Fitting a helical minibinder to a Flavobacterium DUF6265 protein

How do you get helices to grip a surface of strands and loops where greasy side chains, charges and backbone polar groups lie side by side? Covering nonpolar surface generally pays, but each polar group taken out of water needs a new partner. That is the problem posed by our target, a DUF6265 domain-containing protein from Flavobacterium.

Here is the target: MRQFFLFSALSLLLFSCTNNSKNEKIKASEWLLGEWVNQSKEGIVSENWSQPNDSTLVAGSFFIKEKDTLHFENIALTEKDGELLYETTIQGQNDDKPIVFPLLSETENELVFENLQNDYPQKIKYQRNSKSVITISISGKQAKKVVSEQFKMTKIK

And here is our starting minibinder, 91 residues long: MSEEERKEARERRWLELHRWRAAYELLERLLKSGIELSAGYINKILDLLGRYGVPEEDIQKVRESPDPAKELLELVLKEKKKAEEEIERLS

Modelled complex:
Amino acid sequence: MRQFFLFSALSLLLFSCTNNSKNEKIKASEWLLGEWVNQSKEGIVSENWSQPNDSTLVAGSFFIKEKDTLHFENIALTEKDGELLYETTIQGQNDDKPIVFPLLSETENELVFENLQNDYPQKIKYQRNSKSVITISISGKQAKKVVSEQFKMTKIK
Amino acid sequence: MSEEERKEARERRWLELHRWRAAYELLERLLKSGIELSAGYINKILDLLGRYGVPEEDIQKVRESPDPAKELLELVLKEKKKAEEEIERLS
């Protein structure tokens, strides 16, 4: 009789623990939510994040760099089985199929995603500088050199 | 097709629609921003919309318009509304 009672109590504890861990990486990423802009002499970067459900963030991103350069991306950030995946569709790359960047590391104020199989970028970093400022960085190797670009983004909504 | 496979297909479509809705919202803001877009930029946006499956008829209406930026905004708003309606049907 004590043995059955102990098993029941253990089951309740395990159930409670699993409920607390659900979507914790998406929750830790919610500081991305909103509309973000960088405007400089080099161009305009804009990125708009929204959350359609508890396990998913989505974004549109555009970048106008120099004369007539336009890059446009569709982004999804999805948590499945405790794994956070950054998926992006970039015009003219990978036959327009999503490129996947798994989470490499995270802190309270930083998310780093990496795909070493991709040509460029290989690393994507989001860094929270304040409630209204984030830094987006992309980097990777090109011809034996590490190349990087970063954009300090200001929240406008 | 199994029940699980149908559920997974619906979830993939739902995610795709939300990614495109977010993209349409961003395009709407770009087109309303007062930034002058060259014909080249407008054509790149149209090529992207065509790859997503926007009918060629609608794309050509923009290309042939005397005000392509205005016509593109109208197309983007139409496509956003279609995505929102389909999201609602899948919910």
């Amino acid at each position: 009789m004590r043995q059955f009672f102990l098993f029941s109590a253990l089951s309740l504890l395990l159930f409670s623990c699993t409920n607390n861990s659900k979507n914790e990486k998406i929750k830790a990423s919610e500081w991305l939510l909103g509309e973000w802009v960088n405007q400089s002499k080099e161009g305009i970067v804009s990125e708009n994040w929204s959350q359609p459900n508890d396990s998913t963030l989505v974004a549109g991103s555009f970048f106008i760099k120099e004369k007539d350069t336009l890059h446009f991306e569709n982004i999804a950030l999805t948590e499945k089985d405790g794994e956070l995946l950054y998926e992006t569709t970039i015009q003219g790359q990978n036959d327009d199929k999503p490129i996947v960047f798994p989470l490499l590391s995270e802190t309270e104020n930083e998310l780093v995603f990496e795909n070493l199989q991709n040509d460029y970028p290989q690393k994507i970093k989001y860094q929270r500088n304040s409630k209204s400022v984030i830094t987006i960085s992309i980097s990777g190797k090109q011809a034996k050199k590490v190349v990087s670009e970063q954009f300090k983004m200001t929240k406008i909504k | 097709m199994s029940e699980e496979e149908r559920k997974e297909a619906r979830e993939r479509r739902w995610l795709e629609l939300h990614r495109w809705r977010a993209a349409y919202e961003l395009l709407e803001r770009l087109l309303k921003s007062g930034i002058e877009l060259s014909a080249g930029y407008i054509n790149k946006i149209l090529d992207l919309l065509g790859r997503y499956g926007v009918p060629e008829e609608d794309i050509q209406k923009v290309r042939e318009s005397p005000d392509p930026a205005k016509e593109l905004l109208e197309l983007v708003l139409k496509e956003k509304k279609k995505a929102e309606e389909e999201i609602e049907r899948l919910s």

All the structures and binding outcomes here come from computation, and none from measurement. Each mutant is built on the best design so far, the baseline, and compared with it.

1. We begin in helix 1 with A23N, where the binder's alanine rests against target Phe72. Computed binding goes up, and this mutant becomes the baseline. The asparagine hydrogen-bonds to target Asn74, as does binder Tyr52, although hydrogen bonds to target Asp68 disappear. An amide probably satisfies polar groups that a methyl cannot.

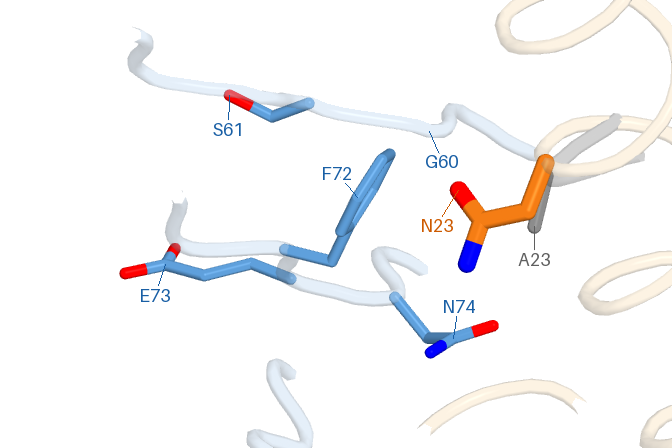
A23N with target Gly60, Ser61, Phe72, Glu73 and Asn74, showing the old side chain in gray, the new in orange and target residues in blue. Each close-up shows one of several predicted models, with close polar atoms joined by dashes; the discussion ignores those that don't recur across predictions.

2. L30P replaces a helix 1 leucine that touches target Phe62. Predicted binding is far weaker, and we keep the leucine. No reliable binding arrangement emerges, plausibly because proline lacks the backbone hydrogen a helix needs.

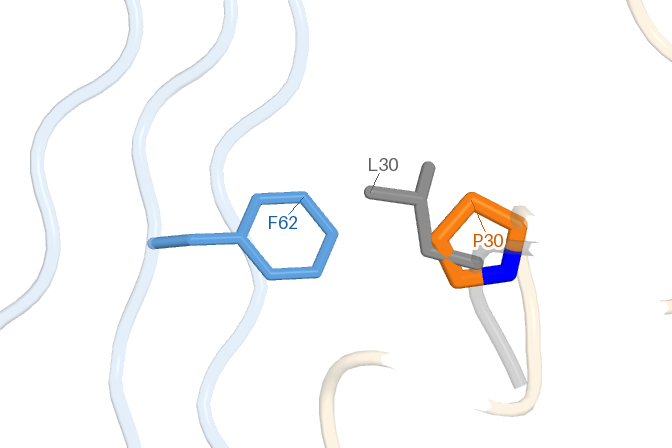
L30P overlaid on the baseline pose, with target Phe62.

3. Earlier in that helix, H18F changes a histidine lying against target Pro52. The substitution is predicted to be strongly deleterious, so histidine stays. The mutant cannot be placed with confidence, which leaves no contacts to explain the result; perhaps the site needs a smaller or more polar ring.

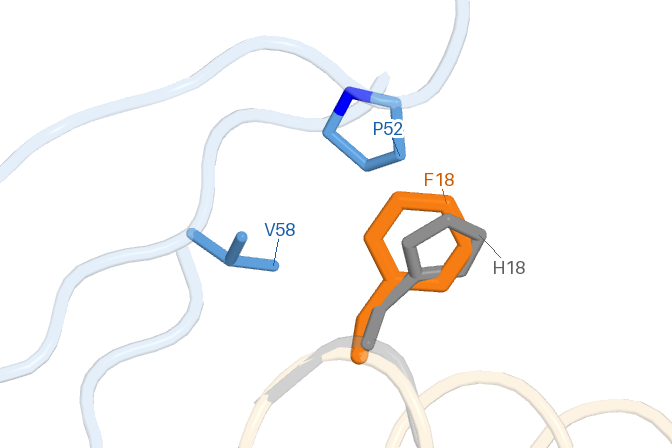
H18F overlaid on the baseline pose, with target Pro52 and Val58.

4. Over in helix 2, we have Y41Q. The tyrosine touches target Ile64 and Lys67 through Leu70, and hydrogen-bonds to the backbone of Lys65 through Lys67. Computed binding goes up sharply, and we carry the substitution forward. Glutamine bonds to the target backbone at Glu66, Lys67 and Thr69 while still touching Leu70. A slim, flexible amide may fit this loop better than a rigid ring.

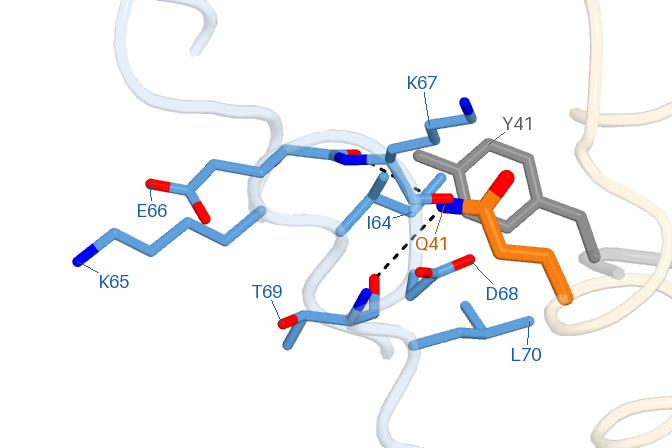
Y41Q beside the target stretch from Ile64 to Leu70.

5. Now take R29G and R51K together. Binder Arg29 forms a salt bridge with target Glu35, though close to the target's positive Lys157, and binder Arg51 pairs with target Asp96. Predicted binding is weaker, so the baseline stands. Both bridges vanish: glycine has no lasting contact, and lysine only grazes target Gly92. Lost charge pairing or a loosened helix could be responsible, but this mutant cannot separate the substitutions.

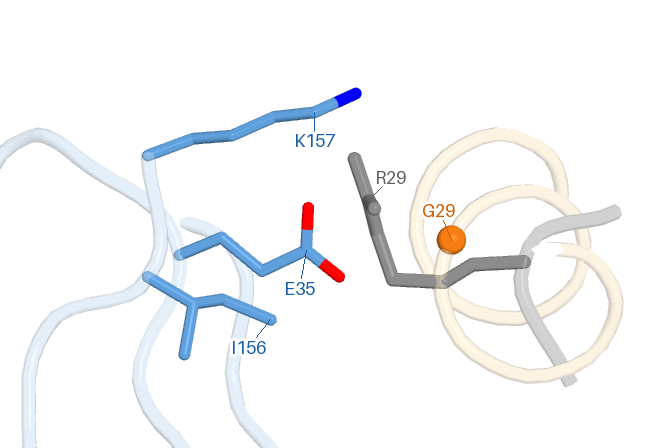
R29G with target Glu35, Ile156 and Lys157.

6. D47G removes a helix 2 aspartate that just brushes target Gln91. The substitution is predicted to be neutral and is not kept. Glycine makes similarly marginal contact, suggesting that this side chain contributes little.

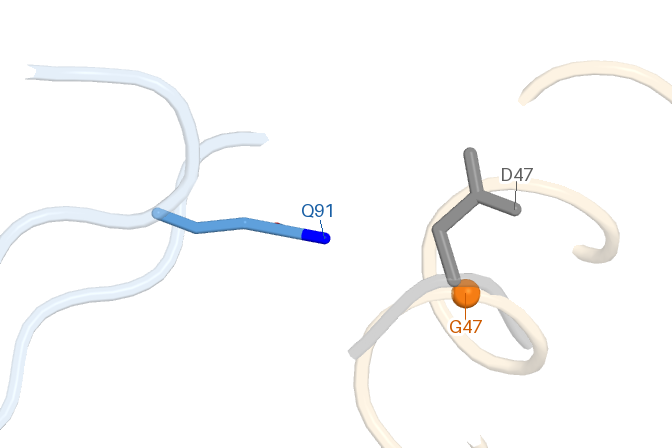
D47G with target Gln91.

7. L27P and L48F alter leucines in helices 1 and 2. Both meet target Phe72, and the second also reaches Gln91. Computed binding goes down steeply, and neither is retained. The phenylalanine still touches Phe72, but proline has no stable contact, and helix 1 loses contacts with target Val58, Ala59 and Ile75. Distortion by proline is plausible, although not isolated here.

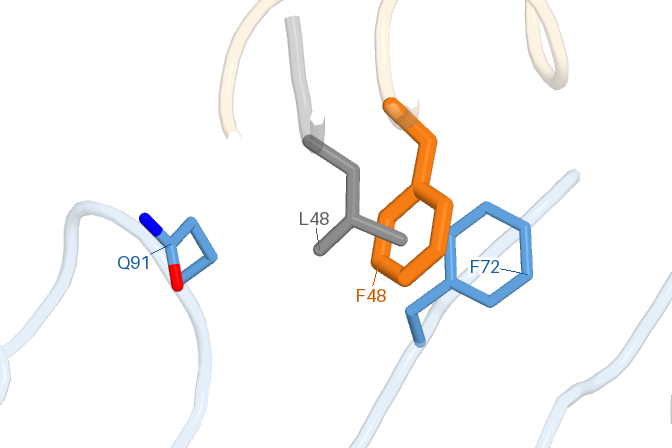
L48F with target Phe72 and Gln91.

8. Next come L30I and L48M. Binder Leu30 sits against target Phe62 and Ile64, and binder Leu48 against target Phe72 and Gln91. Predicted binding is about the same, leaving the baseline in place. Isoleucine keeps Phe62 and methionine keeps Phe72, so covering those rings may matter more than the exact side chain shape.

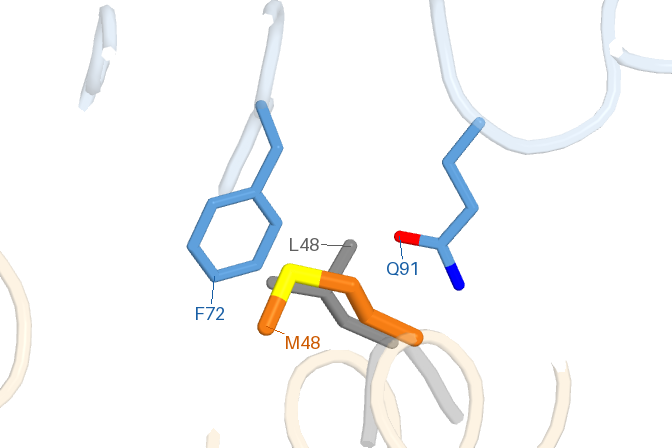
L48M with target Phe72 and Gln91.

9. L37V shortens a leucine in the binder's loop that only skims target Ile64. This is predicted to weaken binding, and we leave it behind. Valine makes no persistent target contact. So small a loss hardly explains the result, though branching near the backbone might alter the loop.

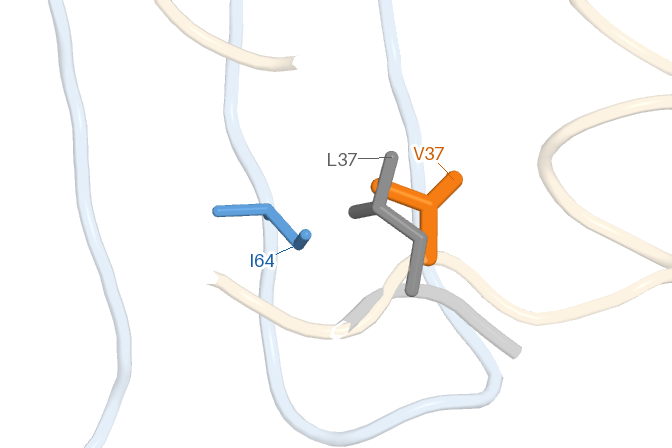
L37V with target Ile64.

10. Back in helix 1, L26Y replaces a leucine nestled against target Asn48, Gly60, Ser61 and Phe62. Predicted binding is much weaker, so leucine remains. Tyrosine lies against target Val37, Ser46 and Asn48, and binder Asn23 loses a hydrogen bond to the target's Ser61 backbone. The ring is probably too large for the space over Gly60 and displaces the helix.

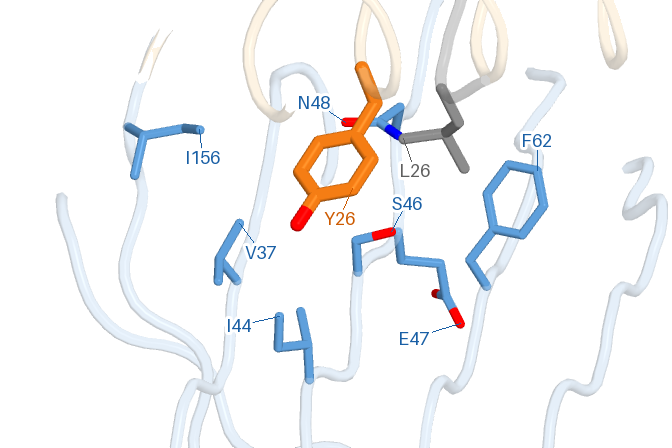
L26Y with target residues including Val37, Ser46, Asn48 and Phe62.

11. Consider L30F with R51K, changing the leucine on target Phe62 and Ile64 and the arginine paired with target Asp96. Computed binding is essentially unchanged, and neither is adopted. Phenylalanine covers the same nonpolar residues, and this time lysine keeps the salt bridge, so each seems an adequate stand-in.

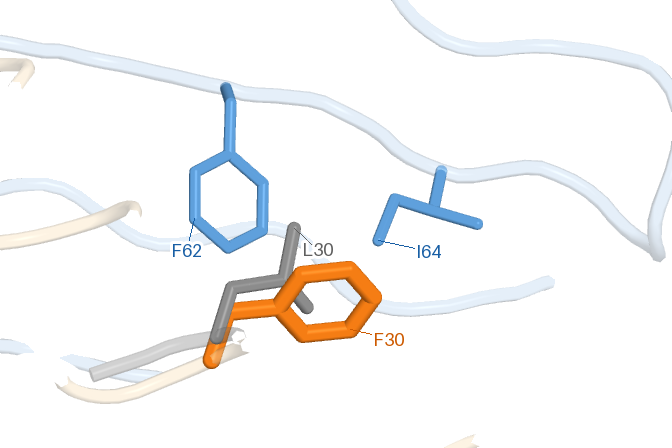
L30F with target Phe62 and Ile64.

12. R19N and I45M involve both helices. The arginine lies across target Val58, Asn74, Ile75 and Ala76, while the isoleucine touches target Leu70 and Phe72. The pair is predicted to be beneficial, and both join the baseline. Binder Asn19 touches Val58 and Asn74, with a backbone hydrogen bond to the latter, and methionine keeps isoleucine's partners. Helix 1 also gains contacts with target Glu35, Asn48 and Gly60. It may sit more snugly, but we cannot credit either substitution alone.

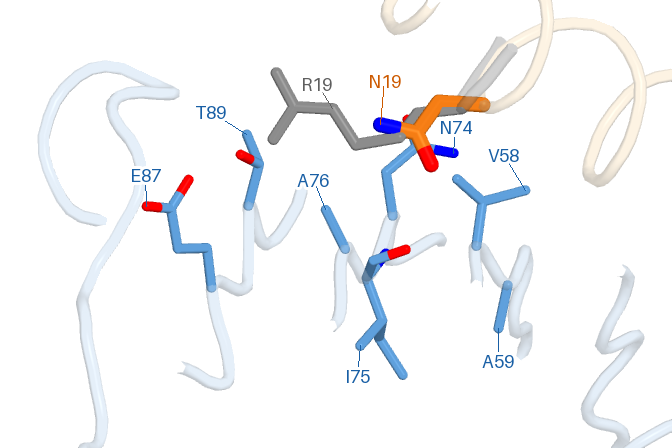
R19N with target residues including Val58, Asn74, Ile75 and Ala76.

13. R51A trims the helix 2 arginine that pairs with target Asp96. Predicted binding holds roughly level, and the baseline stays. Alanine has no lasting target contact, so this bridge appears dispensable. That points toward R29G as the likelier cause of the loss in mutant 5.

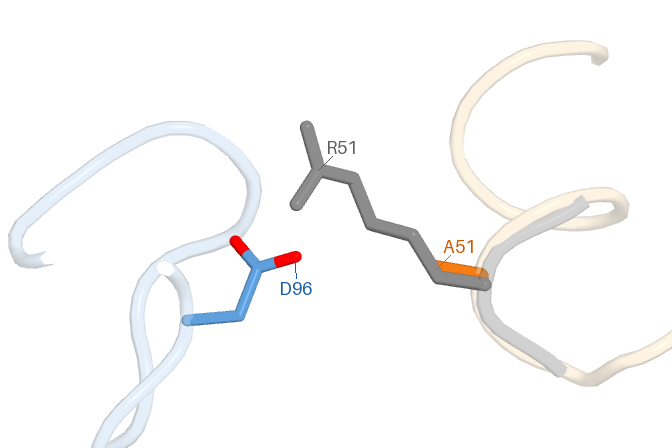
R51A with target Asp96.

14. L27F enlarges the helix 1 leucine resting on target Phe72. It is predicted to be neutral, and we stay with leucine. The new ring still meets Phe72, while contacts elsewhere are both gained and lost. This position apparently has room for a larger hydrophobic group.

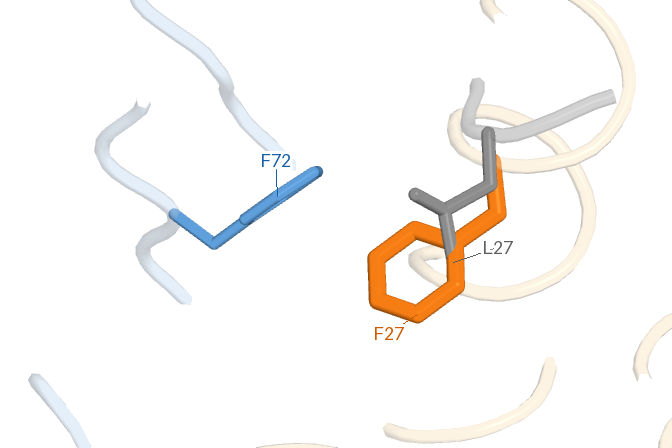
L27F with target Phe72.

15. N19I changes the binder asparagine that touches target Val58 and Asn74 and makes a backbone hydrogen bond to Asn74. The substitution is predicted to strengthen binding, and we keep it. Isoleucine retains both neighbours without that bond, and binder Leu15 gains contact with target Pro52 and Thr56. A nonpolar side chain probably suits Val58 better, and isoleucine also favors a helix more than asparagine does.

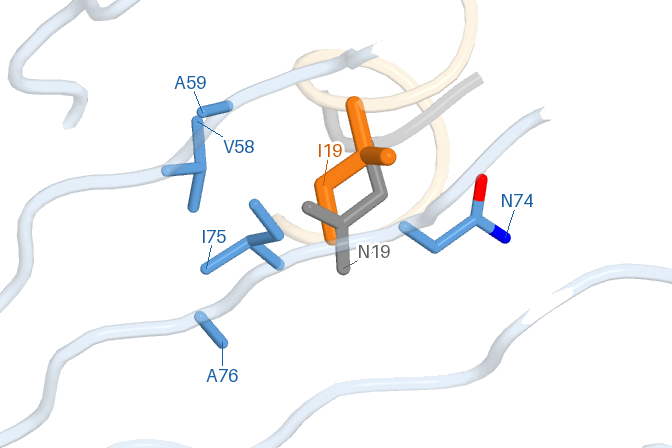
N19I with target Val58, Ala59, Asn74, Ile75 and Ala76.

The best design therefore carries N19I on top of the earlier gains, differing from the start by R19I, A23N, Y41Q and I45M. Its predicted binding is far stronger than the start's, and its interface is modelled with confidence.

Here is its sequence: MSEEERKEARERRWLELHIWRANYELLERLLKSGIELSAGQINKMLDLLGRYGVPEEDIQKVRESPDPAKELLELVLKEKKKAEEEIERLS

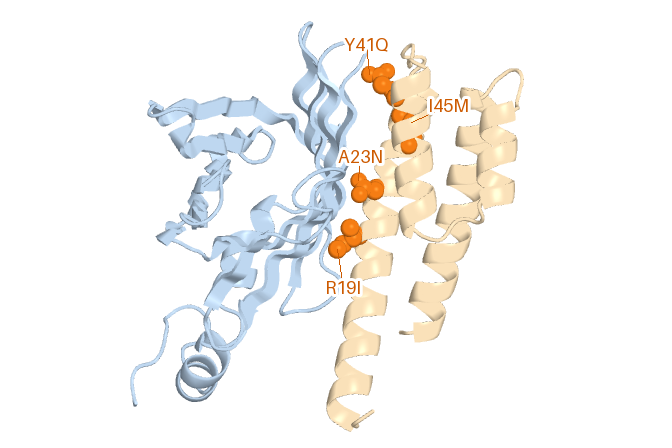
The final complex, with the target pale blue, the binder pale orange and side chains that differ from the start as orange spheres.

So what does this target want? The predictions favor hydrophobic cover for its Phe62, Ile64, Leu70 and Phe72, supplied by binder positions 26, 27, 30, 45 and 48. Leucine is preferred to tyrosine at 26, whereas 27, 30 and 48 accept some other nonpolar shapes. Beside target Val58, they favor isoleucine at binder position 19.

Around that core, they favor amides that reach the target's backbone: binder Asn23 for the strands at Ser61 and Glu73, with a further bond to Asn74, and binder Gln41 for the loop at Lys67. They also favor keeping the binder's His18, Leu37 and probably Arg29, while its side chains at 47 and 51 seem to matter little. What they count against is proline in helix 1, phenylalanine at 18, and bulky tyrosine at 26 or 41.